A nanobody against a DUF4242 domain-containing protein

The starting design is a nanobody set against a patch of helices and loops on a DUF4242 domain-containing protein from Actinomadura, possibly one domain of the full protein.

Target: MPRYLVQRNFADGLFIPVDADGAKACLDVVEENAKHGVTWVHSYVSPDKSVSYCIYDGPSPAAIREAAQAANLPADQITEVSVLDPYFYH

Starting nanobody: EVQLVESGGGQVETGGSLRLSCQASGSIFNLILMAWFRQRPGKEREFVATIYLDSGTTTYGSSVKGRFTISRDNAKSTVYLQMNSLKPEDTAVYYCYARSIAGSSWGQGTQVTVSS

Predicted complex (target, then binder):
Amino acid sequence: MPRYLVQRNFADGLFIPVDADGAKACLDVVEENAKHGVTWVHSYVSPDKSVSYCIYDGPSPAAIREAAQAANLPADQITEVSVLDPYFYH
Amino acid sequence: EVQLVESGGGQVETGGSLRLSCQASGSIFNLILMAWFRQRPGKEREFVATIYLDSGTTTYGSSVKGRFTISRDNAKSTVYLQMNSLKPEDTAVYYCYARSIAGSSWGQGTQVTVSS
Repeated sequence: MPRYLVQRNFADGLFIPVDADGAKACLDVVEENAKHGVTWVHSYVSPDKSVSYCIYDGPSPAAIREAAQAANLPADQITEVSVLDPYFYH
Repeated sequence: EVQLVESGGGQVETGGSLRLSCQASGSIFNLILMAWFRQRPGKEREFVATIYLDSGTTTYGSSVKGRFTISRDNAKSTVYLQMNSLKPEDTAVYYCYARSIAGSSWGQGTQVTVSS
């Protein structure tokens, strides 16, 4: 499965409260992504919440864009990437 | 894009009641909260009430607590503001506000006028 880095820019800042409402919102995004064959791996968020870098597995950049649109999230840049991690030769 | 349409404003006597509605449409997926703000004549816009759409948790401004109640109907993508024991100082344009994970939106406002 191809892996993508998705950069998202947020003019009003990313808003995910650390409570049950934020958890529900994240689960809804996961469920919506699944309809497009897209799996959220994890994200990195800047300290001021103005940008996120989201790691996704999916079939194509088009599927990533469709999932983002359906989830009402920006997808400002989509780059196919590979994993490099320190356990590769374990 | 989220569109917000307020309704239910009008003129009412002191001590009376009025109910505002705000319907959200468009890209309403993952809205976290909706709120009411108001702008009184010659004043800055001020917070009135907030409701979290999933949990139903509410917060109120000090000048309206105990008199106003915010509620929601998620099936209709609508929030309400029940305004009781109205005073002339509640005269304002009332604005609906919505906040999603990614951004925020405002309605065009609805006028409430409380006469003596």

Numbering runs sequentially along each chain, without an antibody scheme. The binder's CDR1 lies across target helix residues A25, D28, V29 and A71, its CDR2 meets target D21 and K24, and its CDR3 follows the target loop from F10 to I16. Every structure here is computed, and every verdict on binding comes from a prediction about the interface, with nothing measured.

Each mutant is built on the baseline, the best design so far, and compared with it. Substitutions are always in the binder.

Q: What do R99V and G103T do in CDR3?

A: The pair is predicted to be very harmful, and is dropped. Binder R99 hydrogen-bonds to the backbone of target D12 and G13 and leans on F15, while G103 only grazes D12. Valine cannot make those side-chain bonds, but the mutant has no reliable pose, and either substitution could be responsible.

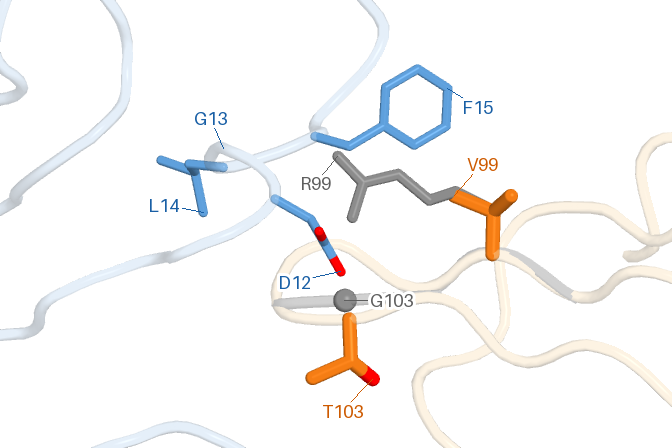
R99V and G103T, laid onto the earlier pose, by target D12, G13 and F15, with old side chains gray, new ones orange and target residues blue. Throughout, dashed lines are the polar contacts of just the one model drawn; the description keeps to bonds found in a majority of the models.

Q: What about S55R in CDR2 with R99N in CDR3?

A: This is a far poorer predicted binder, so the baseline stays. Binder S55 normally hydrogen-bonds to target D21, but the mutant cannot be placed with confidence. Both mutants that remove R99 fare badly, suggesting that its reach and charge matter, though neither tests it alone.

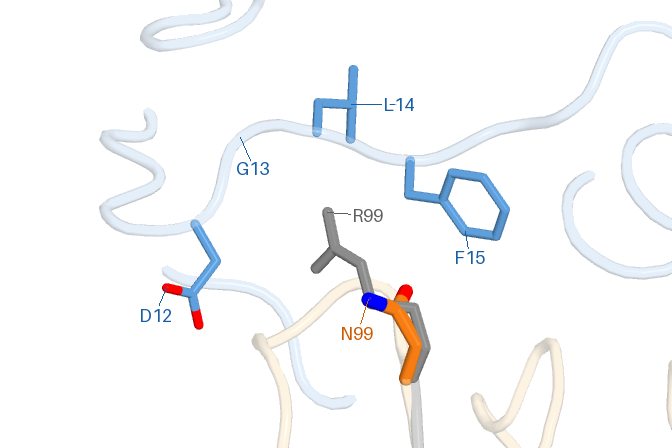
R99N, laid onto the earlier pose, beside target D12, G13 and F15.

Q: How does N30S in CDR1 fare with G103R in CDR3?

A: Together they are predicted to be helpful, and become part of the baseline. Binder position 30 trades contact with target A25 for a light touch on A71, while R103 brushes target D12, N72 and P74. The binder's S27 backbone loses its hydrogen bond to target N72, and S104 its side-chain bond to target D12. These contacts do not explain the gain.

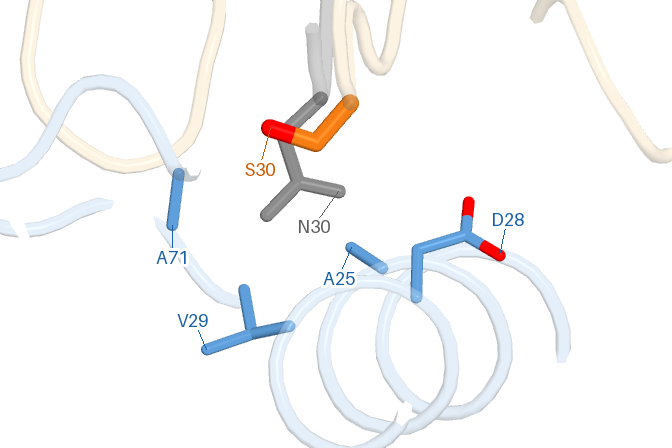
N30S near target A25, D28, V29 and A71.

Q: Suppose we add I28K in CDR1 and S100G in CDR3?

A: We get a better predicted binder, and carry both forward. Binder position 28 has no lasting target contact before or after. Position 100 still skims target F15 but no longer N72. Glycine might let the loop settle differently, but the contacts reveal no cause.

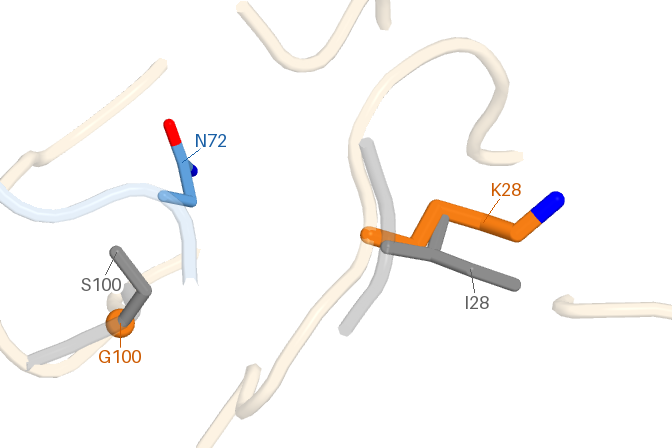
S100G and I28K, with target N72.

Q: What happens with F29P and L33V, both in CDR1?

A: Predicted binding suffers greatly, and neither is kept. Binder F29 rests against target D28, V29, E32 and A71, whereas proline meets only N72. V33 scarcely reaches target F15, which leucine sits against, and binder K28 comes near the like-charged target K35. Lost hydrophobic cover is a plausible cause.

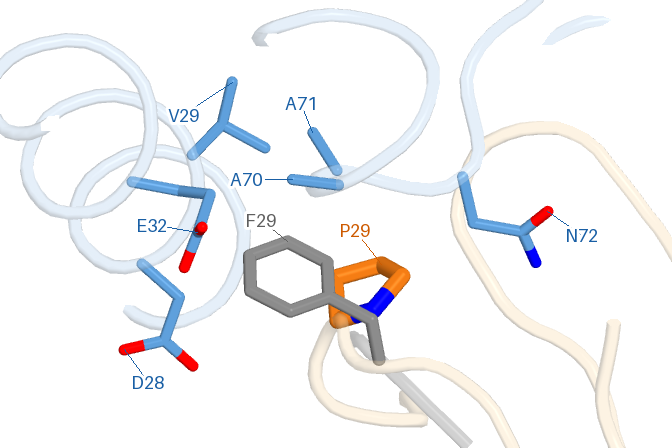
F29P among target D28, V29, E32, A71 and N72.

Q: How does I101M in CDR3 compare?

A: It is predicted to be harmless, with no gain to justify keeping it. Methionine preserves the backbone-to-backbone hydrogen bond with target F15 and the contacts with I16 and A25, exchanging L73 for V29. This hydrophobic pocket seems to accept either shape.

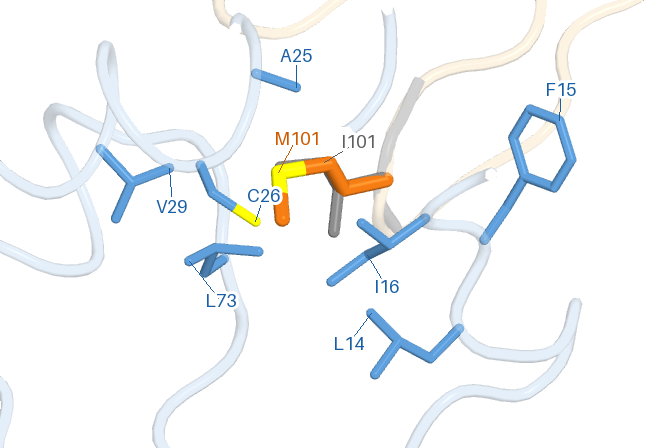
I101M among target F15, I16, A25, V29 and L73.

Q: What does S55E do in CDR2?

A: It makes a poorer predicted binder and is set aside. Binder S55 bonds to target D21 through both backbone and hydroxyl. Glutamate keeps the backbone bond and lies against target A20 and D21, but probably suffers from putting an acid where a hydrogen-bond donor was.

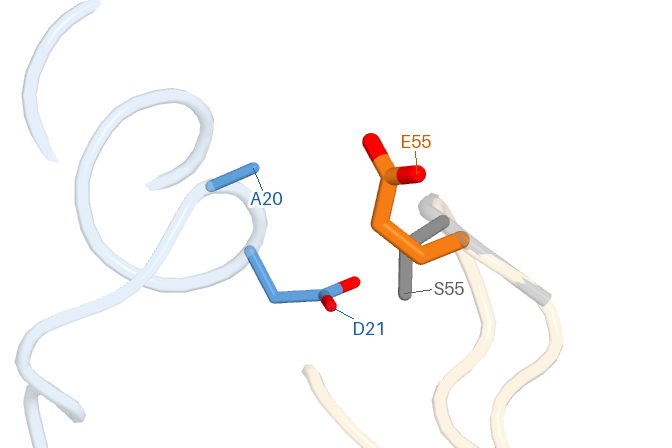
E55 from the S55E substitution beside target A20 and D21.

Q: And R103Y in CDR3?

A: The prediction is essentially unchanged, so arginine stays. In the current baseline, binder R103 hydrogen-bonds to the backbone and side chain of target N72. Tyrosine instead lies against N72 and P74, while binder S104 regains its side-chain bond to target D12. The two arrangements may be worth about the same.

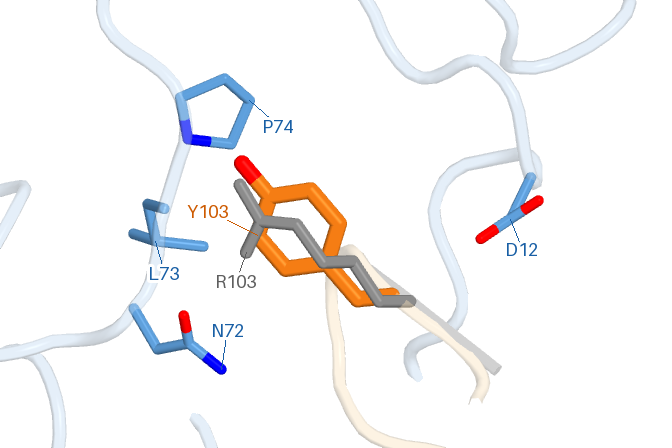
R103Y near target D12, N72 and P74.

Q: What if binder position 55 takes alanine, S55A?

A: The substitution is predicted to be harmful and is discarded. The backbone bond to target D21 survives, but the hydroxyl's bond is gone, and added contacts from binder S30 and D54 do not compensate. Since alanine brings no charge or bulk, the hydroxyl itself appears to matter.

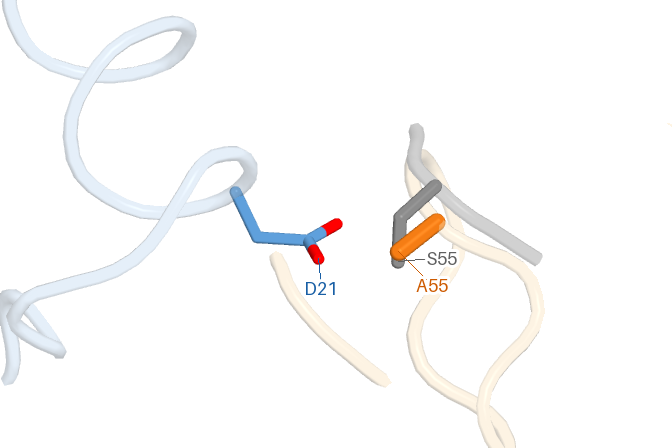
S55A beside target D21.

Q: What comes of D54F, next door in CDR2?

A: This mutant is a better predicted binder and becomes the baseline. Binder D54 touches target K24 but puts a negative charge close to D21. Phenylalanine lies along target A20, D21 and K24, and its backbone hydrogen-bonds to D21. Relieving repulsion and covering more of the helix probably both contribute.

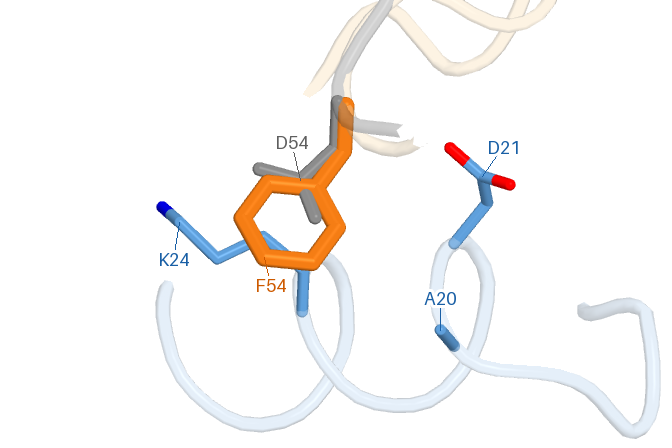
D54F against target A20, D21 and K24.

Q: With F54 in place, what does I101M do?

A: Again it is predicted to be neutral, and isoleucine remains. As before, methionine holds the backbone bond to target F15 and reaches V29 in place of L73.

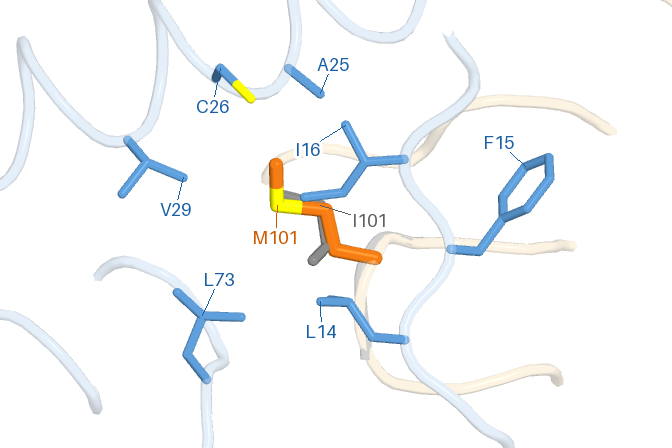
I101M with target F15, I16, A25, V29 and L73.

Q: What if I101M is joined by S104G, also in CDR3?

A: The pair is predicted to be harmless but no improvement, and is not adopted. Binder M101 now reaches target C26, V29 and L73 together, and G104 keeps the backbone bond to target D12. Binder S30 gains a hydrogen bond to target D28, while R99 stops resting against D12. Extra contacts need not mean better predicted binding.

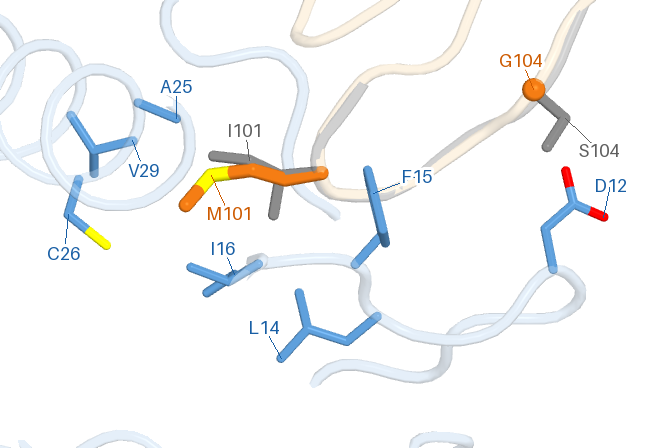
I101M and S104G with target D12, F15, I16, C26 and V29.

Q: How do I32L in CDR1 and L53Q in CDR2 fare?

A: They yield a much poorer predicted binder and are left behind. Binder I32 nestles against target F15, P17 and A25, but leucine finds no steady contact. Position 53 only grazes target D21 either way. Isoleucine's branching may be what fits, although L53Q could share the blame.

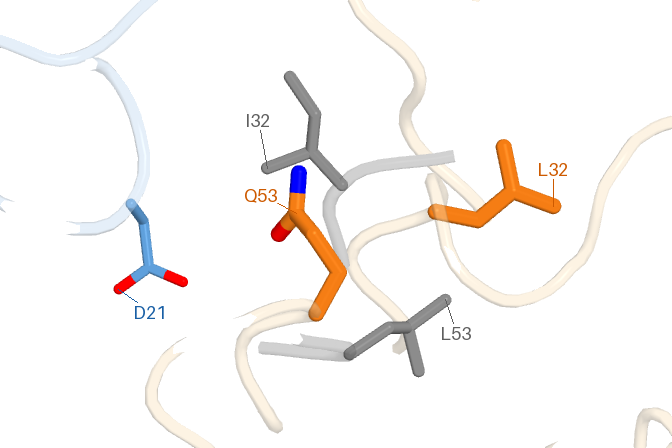
I32L and L53Q with target D21, the old binder laid onto the new pose.

Q: What does S104G do alone?

A: It makes no clear difference to predicted binding, and the baseline holds. Binder position 104 bonds to target D12 through its backbone, which glycine can do too. Binder S30 gains a bond to the backbone of target A25, and R99 loses its close fit against D12.

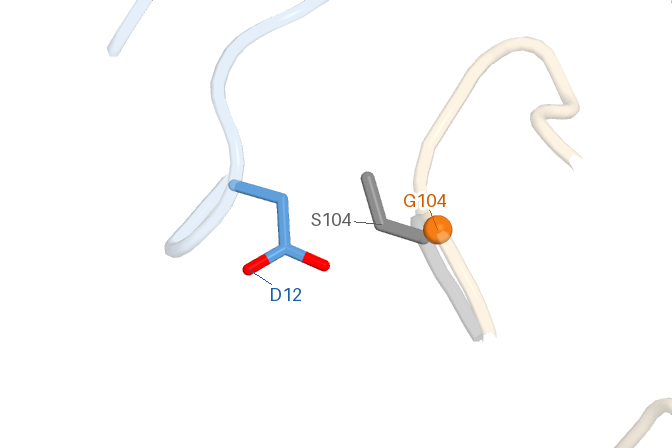
S104G beside target D12.

Q: What about F29L in CDR1 with S55N in CDR2?

A: This combination is predicted to be harmful, so it goes no further. Binder L29 meets the same target residues as phenylalanine, while N55 keeps only the backbone bond to target D21. New contacts from binder S30 to target A71 and binder A102 to target L73 do not rescue it. The missing hydroxyl fits the earlier results, but the smaller leucine may also cost something.

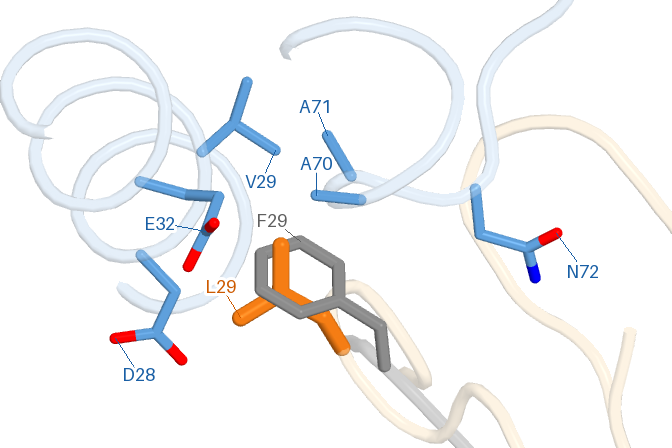
F29L among target D28, V29, E32 and A71.

Q: What follows from I101L and A102G in CDR3?

A: The result is a poorer predicted binder, and it is not kept. Binder L101 retains isoleucine's contacts, but G102 only brushes target F10, where alanine's methyl group rests. Binder R103 loses its bond to the backbone of target N72, though S104 gains one to D12. The lost methyl or a looser loop may be responsible, but neither substitution is tested alone.

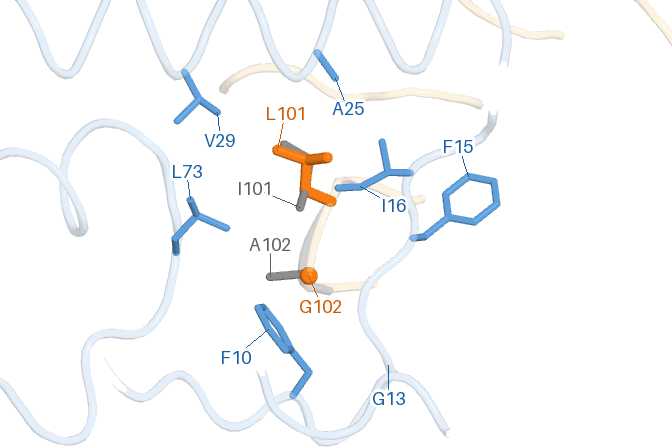
I101L and A102G near target F10, F15, I16, A25 and L73.

The best design overall carries I28K, N30S, D54F, S100G and G103R. It is a far better predicted binder than the start, with a confidently modelled interface.

Final nanobody: EVQLVESGGGQVETGGSLRLSCQASGSKFSLILMAWFRQRPGKEREFVATIYLFSGTTTYGSSVKGRFTISRDNAKSTVYLQMNSLKPEDTAVYYCYARGIARSSWGQGTQVTVSS

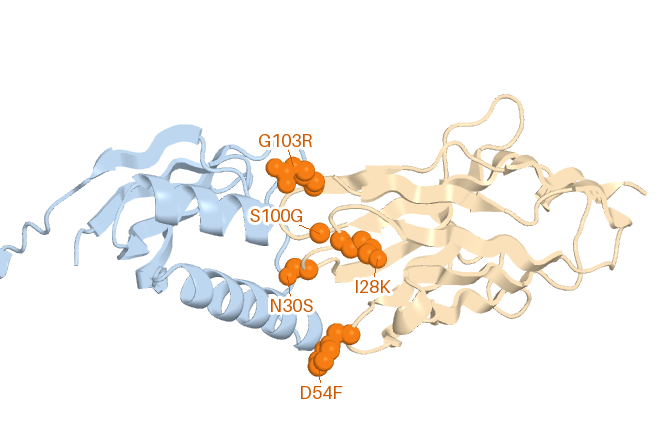
The whole final complex, target pale blue and binder pale orange, with side chains that differ from the start as orange spheres.

For this target, the predictions favor hydrophobic cover bordered by well-placed hydrogen bonds. In the binder's CDR1, that means F29 across target V29 and A71, with I32 and L33 against target F15. In CDR2, it means an uncharged aromatic at 54 and serine at 55, whose hydroxyl bonds to target D21. In CDR3, it means R99 reaching the backbone of target D12 and G13, isoleucine or methionine at 101 beside target I16 and A25, and A102 against target F10. Binder position 103 accepts arginine or tyrosine, and 104 serine or glycine.

The predictions argue against acidic side chains beside target D21 and against losing the hydroxyl at binder position 55. More tentatively, since the evidence comes from paired substitutions, they disfavor replacing binder R99 or shrinking or reshaping F29, I32, L33 and A102.